# Substitutions in a minibinder against ribonuclease HII

The target was bacterial ribonuclease HII.

Target sequence: MRTKFDRSLLPPAPNLAFEQALWHQGILRVAGLDEAGRGALAGPVYAAGVILPMGSDGLAEALAGVRDSKQLTPRQREQLTPIIQMRALAWSVGWAEASEIDEQGIALASRLAFCRALEGLRMPAEHLLLDYFRLPEVELAQTALVKGDQRSLSIACASILAKTARDAFMRAEEAYFPGYGFAQNKGYGTAKHRAALDALGPCPLHRRSFNWAG

Starting binder sequence: MPDLSEEELEELARSKGMRILFDGDHATLAPGDVEVSEEVKRNWGEYMRYLLVAIHRYLRRKREQ

The two are predicted to dock like this:
Amino acid sequence: MRTKFDRSLLPPAPNLAFEQALWHQGILRVAGLDEAGRGALAGPVYAAGVILPMGSDGLAEALAGVRDSKQLTPRQREQLTPIIQMRALAWSVGWAEASEIDEQGIALASRLAFCRALEGLRMPAEHLLLDYFRLPEVELAQTALVKGDQRSLSIACASILAKTARDAFMRAEEAYFPGYGFAQNKGYGTAKHRAALDALGPCPLHRRSFNWAG
Amino acid sequence: MPDLSEEELEELARSKGMRILFDGDHATLAPGDVEVSEEVKRNWGEYMRYLLVAIHRYLRRKREQ
């Protein structure tokens, strides 16, 4: 059963409050992690990790436009991505394929994507900031934040990287698997996508273990 | 899109300021060691998209062999 979240805790934009509290304790390599594509009918689930530097001049200003990735247009996310990547101390993007989701289930495949993103960081994280849940496979200290991508700048940056990368991949797959609307729906189960599945059957990107019939 | 080798993918990533971390049948995209031109910075999204597609295609081919 989920604890009711006090929405008065939401800042106007994600900020460095959680990171600064950890930095004050001497914990410097704080990684924000987030994922994209968990609920899609097709394509990989992506995860990203971001470590932001303590005491970096102009960091807050450079990242002032960063919001929950769903609040940004695709163009805004694409414009922020190189800024995040240039200003981050470390970043990474990892994923788990549709076949891995089918073999292991979405929950385990999602955690695999997170672990891959974590392992791809060029410096070892000391503490993880995560949106909502923890990674039981990882022994590092972790803070799970309800609505973490609206509160932690690091998680918000990770959400943008994961979504931008996944959306770009799914847009490109339209050319190889036409007819499902991947350029627009990014593999999510819109009415158009479900109709295409009824007419064409699944393609290799489809998560065969997911139920798309209504 | 051409069928790039693992070495060609690594070089492509490096030329755009990125690095691919291959681990068996999987990969992770991460920053490289090289400062990049302003042209690369302006087109970062397009290069990242191209690279991600190329990596996925390479891994798909590898799994089918």

All structures and binding outcomes described here were computed predictions, not measurements.

## The binder's second helix at positions 52 and 56

The first trial changed the binder's leucine 52 to tryptophan, and the variant was predicted to be a severely compromised binder. Leu52, on the second helix, had rested against the target's Trp95 and Ala165. Tryptophan kept both partners and also reached the target's Val93. Its rigid double ring was probably too bulky for this spot between a target strand and helix, and the starting sequence remained the working design.

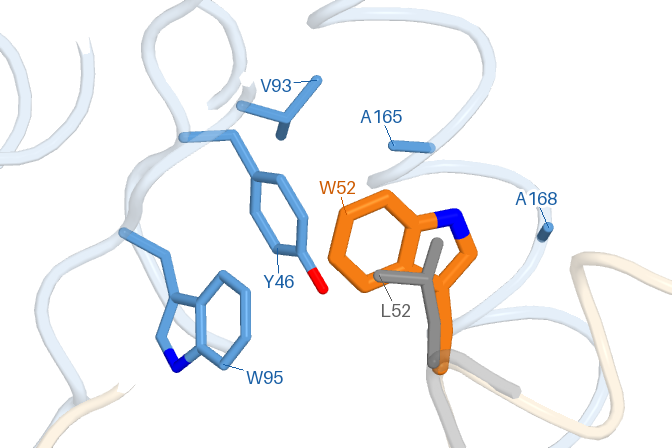
Leucine 52 to tryptophan, with the old side chain in gray, the new one in orange, and the target's Tyr46, Val93, Trp95, Ala165 and Ala168 in blue. These views use one predicted model apiece and draw its polar contacts as dashes; a bond that most other predictions lack is treated as absent in the text.

For histidine 56 to isoleucine, one helical turn along, predicted binding was lower. The binder's His56 had lain against the target's Pro44, Trp95 and Phe169 while hydrogen bonding to its Tyr46 and Glu97. Isoleucine, whose side chain cannot hydrogen bond, retained only Trp95 and Phe169. New contacts from the binder's Met48 and Arg49 apparently did not make up the difference.

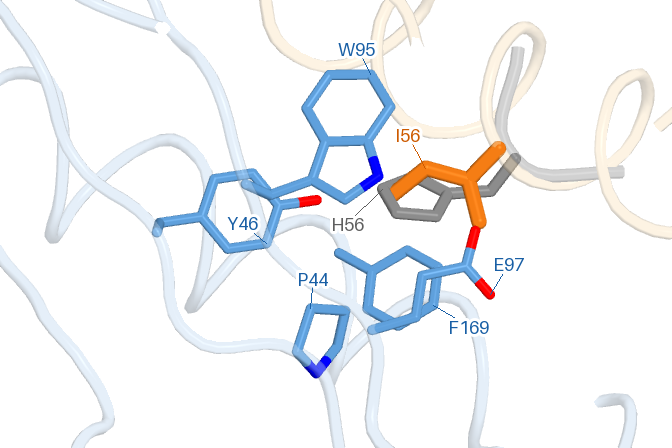
Histidine 56 to isoleucine, among the target's Pro44, Tyr46, Trp95, Glu97 and Phe169.

With histidine 56 changed to phenylalanine, the binder was predicted to fall far short of the working design. The new ring touched the target's Glu97, Phe169 and Leu205, but left its Pro44 and Trp95 and made neither hydrogen bond. An aromatic ring alone thus seemed a poor stand-in for histidine, whose ring carries polar nitrogens.

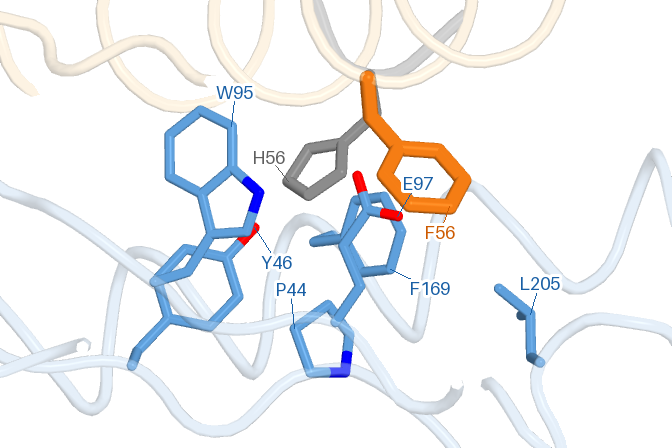
Histidine 56 to phenylalanine, with the target's Tyr46, Trp95, Glu97, Phe169 and Leu205.

Changing histidine 56 to lysine greatly hindered modelled binding. Lysine lay along the target's Trp95 and Phe169 and formed a salt bridge with its Glu97, but no longer met Pro44 or hydrogen bonded to Tyr46. A charge pair at the end of a flexible chain was apparently no replacement for a compact ring holding its polar atoms in place.

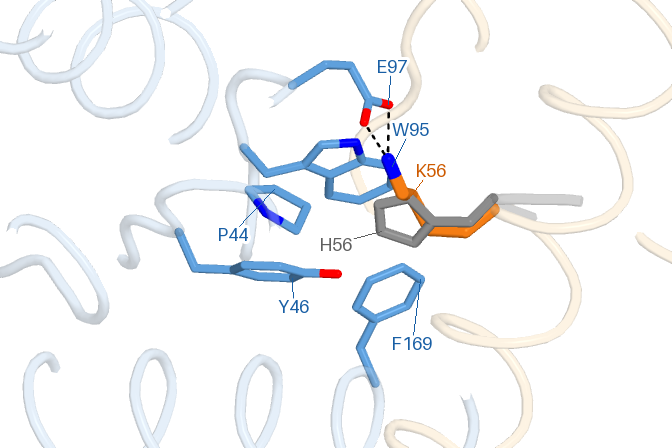
Histidine 56 to lysine, beside the target's Tyr46, Trp95, Glu97 and Phe169.

With histidine 56 changed to valine, the binder's predicted grip was much worse. Like isoleucine, valine kept only the target's Trp95 and Phe169, so the contacts did not explain its larger penalty. All four replacements had lost the hydrogen bond to the target's Tyr46 and the contact with its Pro44, suggesting that histidine's particular shape and polarity mattered. The working design kept His56.

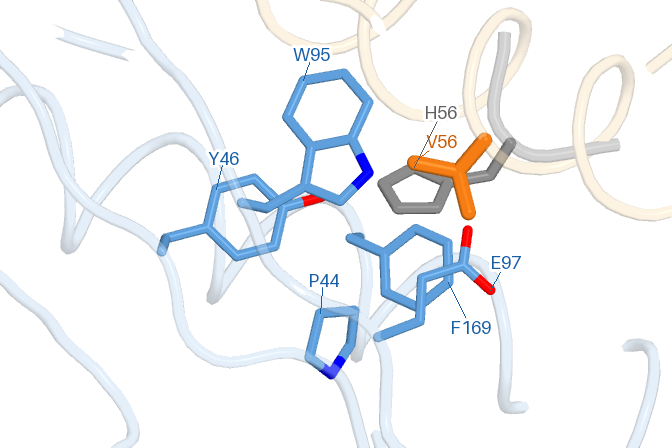
Histidine 56 to valine, near the target's Pro44, Tyr46, Trp95, Glu97 and Phe169.

The next trial changed leucine 52 to phenylalanine, giving a variant that behaved as a weaker binder in the prediction. The ring added the target's Tyr46, Val93 and Phe169 to the existing partners Trp95 and Ala165, while the binder's Arg49 came close to the like-charged target residue Arg171. Both aromatic substitutions at position 52 had touched more of the target yet fared worse, so their extra contacts may have reflected crowding.

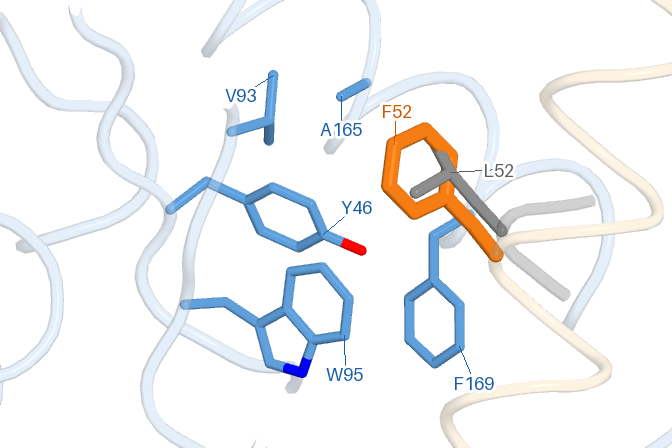
Leucine 52 to phenylalanine, with the target's Tyr46, Val93, Trp95, Ala165 and Phe169.

## The second strand and the loop beyond it

For histidine 26 to arginine, on the binder's second strand, predicted binding was higher. His26 had both leaned on and hydrogen bonded to the target's Arg116. Arginine kept the packing but lost the bond and brought two positive charges together, so the local chemistry did not explain the gain. The benefit may have arisen elsewhere, as the binder's Ala30, Arg42 and Trp44 picked up the target's Ser92, Met86 and Trp91, respectively. Arg26 entered the working design.

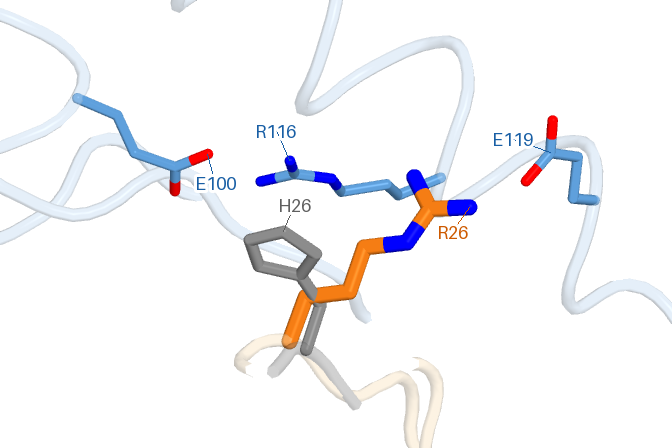
Histidine 26 to arginine, near the target's Glu100, Arg116 and Glu119.

With aspartate 33 changed to glutamine, the binder was expected to underperform the new working design by a wide margin. This loop residue had formed a salt bridge with the target's Arg122 in the starting model, but by now only grazed it, as did glutamine. Farther off, the binder's Arg42 and Trp44 lost the target's Met86 and Trp91, and the backbone of its Gly45 lost a hydrogen bond to the target's Gln85. Aspartate may have helped position the neighboring helix, or its negative charge may have attracted Arg122 from a distance.

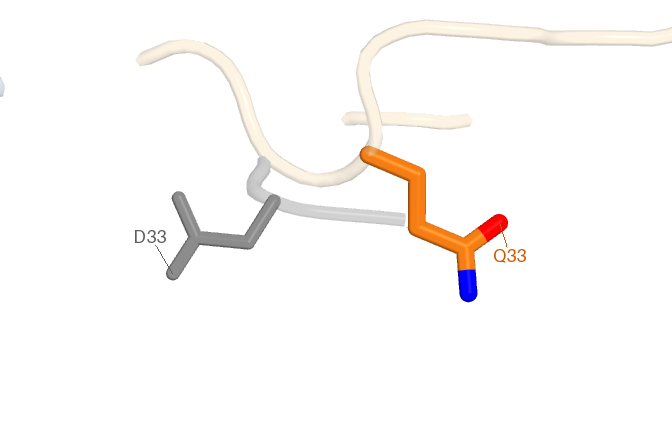
Aspartate 33 to glutamine, with the old binder laid onto the new pose and no target residue near enough to draw.

## Along the length of the second helix

Changing leucine 52 to isoleucine helped predicted binding. In the working design, Leu52 now touched the target's Tyr46, Val93, Trp95 and Ala165. Isoleucine kept all but Val93, and the binder's Trp44 parted from the target's Trp91, so no added contact accounted for the gain. Isoleucine is the same size as leucine but branches closer to the backbone, a shape that plausibly fitted this hydrophobic spot better than leucine or either aromatic ring. Ile52 was carried forward with Arg26.

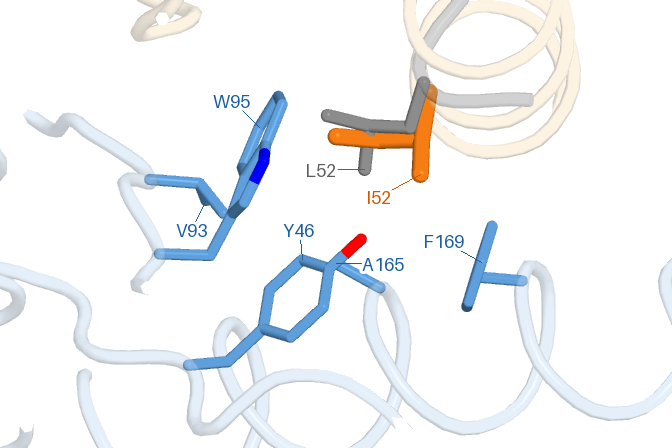
Leucine 52 to isoleucine, among the target's Tyr46, Val93, Trp95, Ala165 and Phe169.

With lysine 41 changed to tryptophan, the modelled binder held the target far less well. Both side chains rested on the target's Met86, and the unchanged contacts left the penalty unexplained. Possibly a flexible chain with a water-friendly charged tip suited this position better than a large ring. The binder kept Lys41.

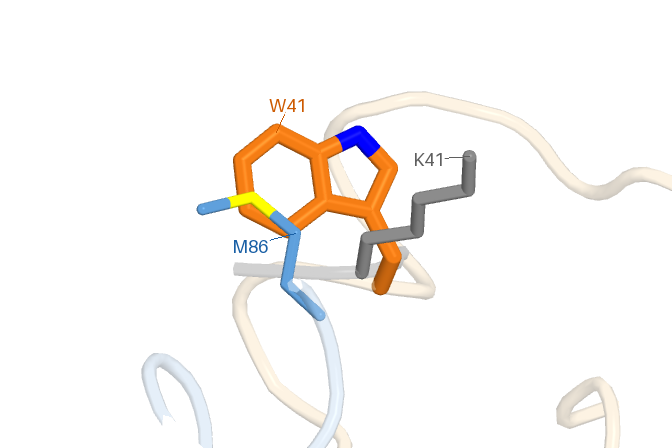
Lysine 41 to tryptophan, beside the target's Met86.

The substitution of glutamate 38 to methionine produced a variant predicted to be a much poorer binder. The binder's Glu38 had only brushed the target's Met86, and methionine found no consistent partner. So small a loss hardly explained the result, although removing a charge might have affected the helix or the way the binder sat on the target.

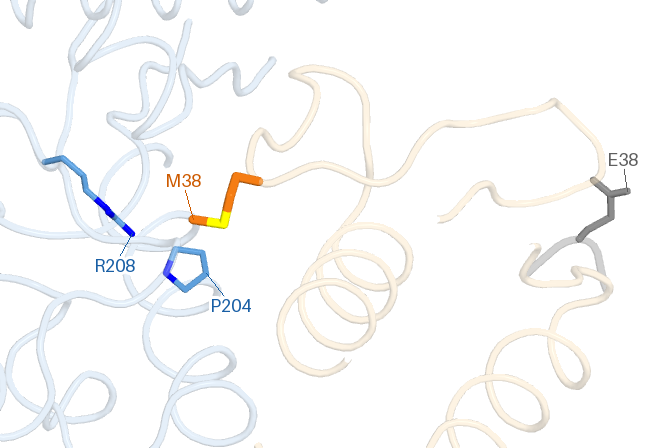
Glutamate 38 to methionine, with the old binder laid onto the new pose and the target's Pro204 and Arg208 drawn.

For leucine 59 to tryptophan, computed binding was lower. The binder's Leu59 had made glancing contact with the target's Trp95, whereas the larger ring settled against nothing on the target. The binder's Asp33 regained its salt bridge to the target's Arg122, and its Trp44 and Met48 met the target's Trp91. The contacts therefore gave no clear reason for the decline, and Leu59 stayed.

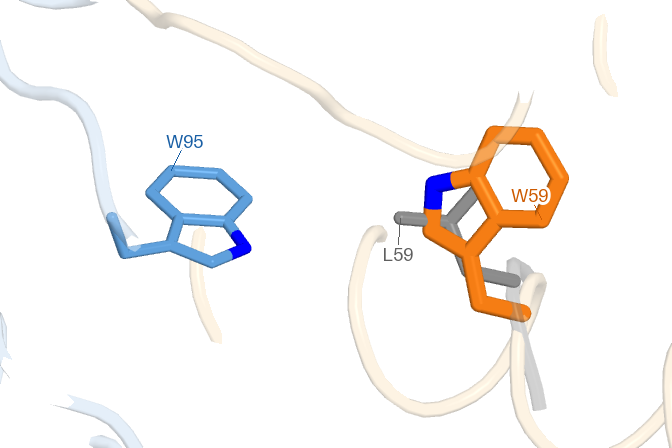
Leucine 59 to tryptophan, near the target's Trp95.

## Where binder strand meets target strand

With leucine 29 changed to histidine, the binder was predicted to underperform the working design. The binder's Leu29 had lain against the target's Trp91 and shared a backbone hydrogen bond with its Val93. Histidine still touched Trp91, but the bond disappeared and the binder shifted. Its Leu21, Arg26 and Ala27 lost their packing against the target's Gly120, Arg116 and Trp95, while new contacts included a salt bridge from Arg26 to the target's Glu119. A polar ring here seemed to unsettle the pairing of the strands.

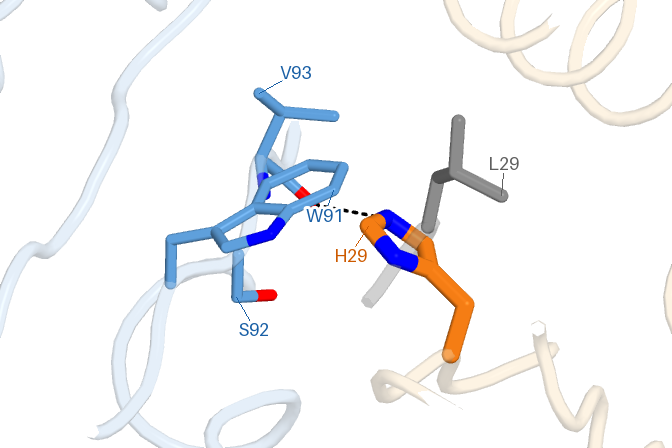
Leucine 29 to histidine, alongside the target's Trp91, Ser92 and Val93.

Changing proline 31 to leucine aided binding in the model. The binder's Pro31 had rested on the target's Trp91. Leucine kept that contact, reached the target's Arg122 and formed a backbone-to-backbone hydrogen bond with Trp91. Proline has no backbone amide hydrogen to donate, so replacing it probably let the strand pairing extend. The binder's Arg19 also engaged the target's Arg122 and Leu121 backbone, and its Met48 met Trp91. Leu31 joined Arg26 and Ile52 in the working design.

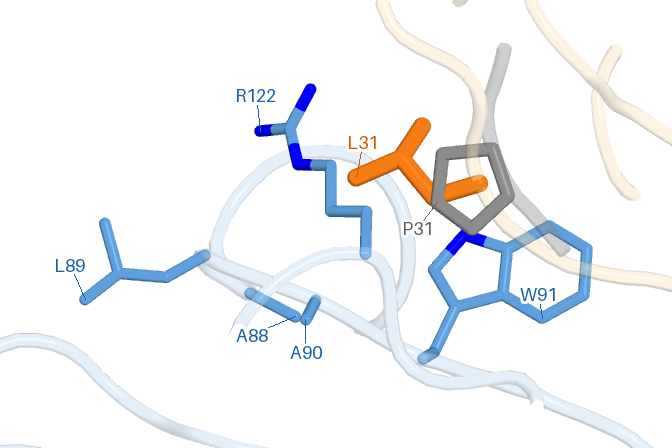
Proline 31 to leucine, with the target's Ala88, Leu89, Ala90, Trp91 and Arg122.

With arginine 26 changed to asparagine, the binder's predicted grip was about the same. Asparagine still leaned on the target's Arg116, removed the meeting of like charges and hydrogen bonded to the target's Glu100. This tidier chemistry brought no clear advantage, but it suggested that position 26 did not need a positive charge. The working design retained Arg26.

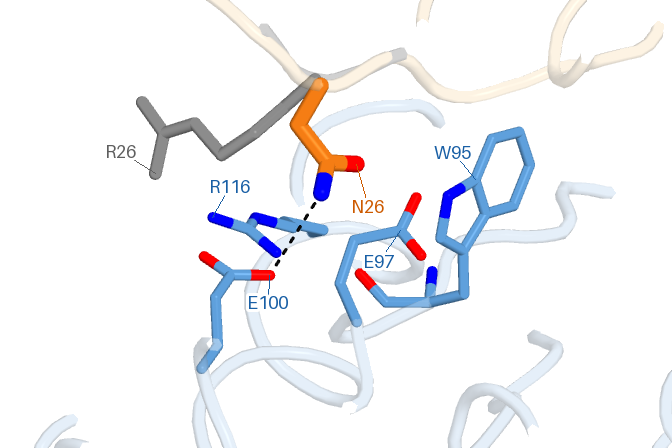
Arginine 26 to asparagine, near the target's Trp95, Glu97, Glu100 and Arg116.

The substitution of leucine 31 to threonine gave a binder predicted to be equivalent to the working design. Threonine preserved the backbone bond to the target's Trp91 and the contact with its Arg122, and traded packing on Trp91 for further hydrogen bonds to it. The binder's Arg19 lost its bond to the target's Leu121 backbone. These exchanges seemed to balance out, and Leu31 stayed.

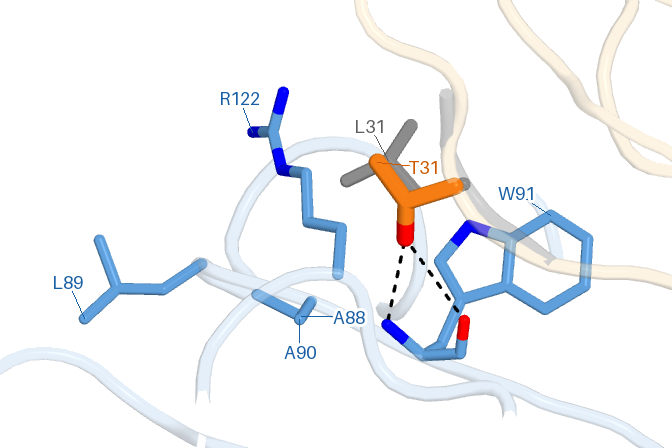
Leucine 31 to threonine, beside the target's Ala90, Trp91 and Arg122.

For leucine 31 to isoleucine, predicted binding held steady, so leucine was again kept. Isoleucine maintained the packing on the target's Trp91 and Arg122 and the backbone bond to Trp91, and also touched its Ala90. Three different side chains had now fared alike, which pointed to their shared backbone hydrogen bond as the likely advantage over proline.

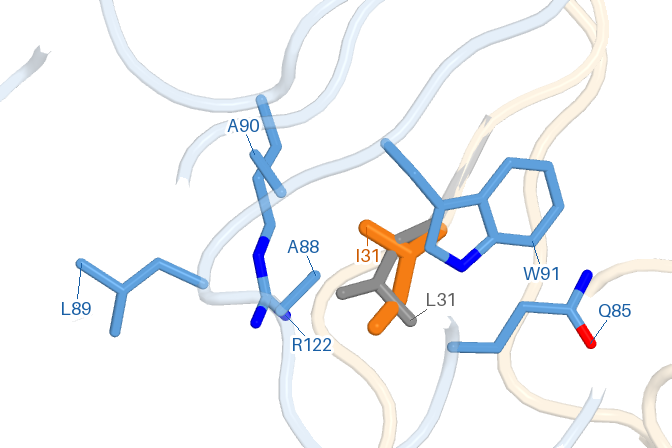
Leucine 31 to isoleucine, with the target's Gln85, Ala90, Trp91 and Arg122.

With leucine 29 changed to valine, the binder was expected to match the working design. Valine preserved both the packing against the target's Trp91 and the backbone bond to its Val93. Set beside the histidine result, this suggested that a branched nonpolar side chain supported the pairing even when shortened. The binder kept Leu29.

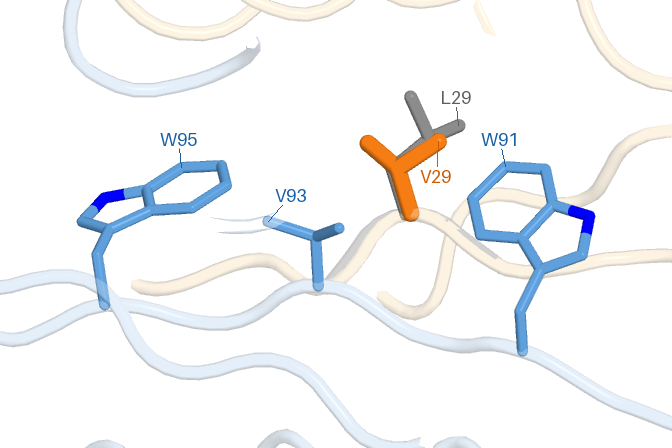
Leucine 29 to valine, alongside the target's Trp91, Val93 and Trp95.

## The interface as a whole

The best design overall combined histidine 26 to arginine, proline 31 to leucine and leucine 52 to isoleucine. It was predicted to bind far better than the starting design, and its interface was modelled with confidence.

Final binder sequence: MPDLSEEELEELARSKGMRILFDGDRATLALGDVEVSEEVKRNWGEYMRYLIVAIHRYLRRKREQ

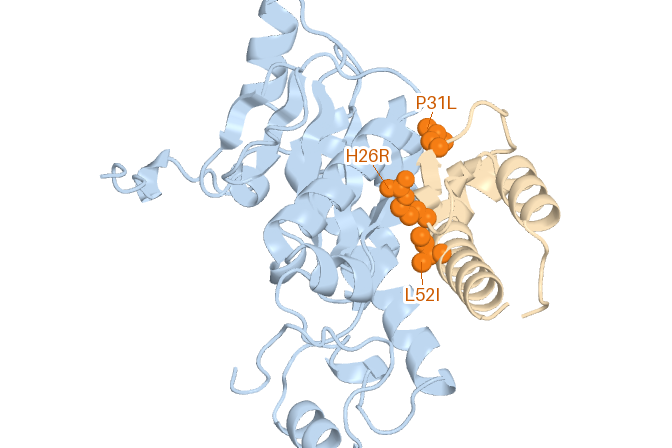
The whole final complex, with the target in pale blue, the binder in pale orange and the side chains that differ from the start as orange spheres.

The predictions favored a binder strand paired with the target's backbone at Trp91 and Val93. On that strand, they preferred leucine or valine at position 29, and at position 31 a residue with a free backbone amide, whether leucine, isoleucine or threonine. At binder position 26, beside the target's Arg116, arginine and asparagine served about equally.

On the binder's helix, the predictions favored a compact fit around the target's Tyr46, Trp95, Ala165 and Phe169, with isoleucine at position 52 and a histidine at position 56 that could both pack and hydrogen bond. The binder's Arg60 and Arg63 flanked this patch with salt bridges to the target's Glu173 and Glu97, though neither was varied.

The predictions disfavored aromatic bulk at binder position 52, tryptophan at 41 or 59, histidine at 29, proline at 31 and every replacement tried for His56. They also favored keeping the binder's acidic Asp33 and Glu38, even though both lay at the very fringe of the interface.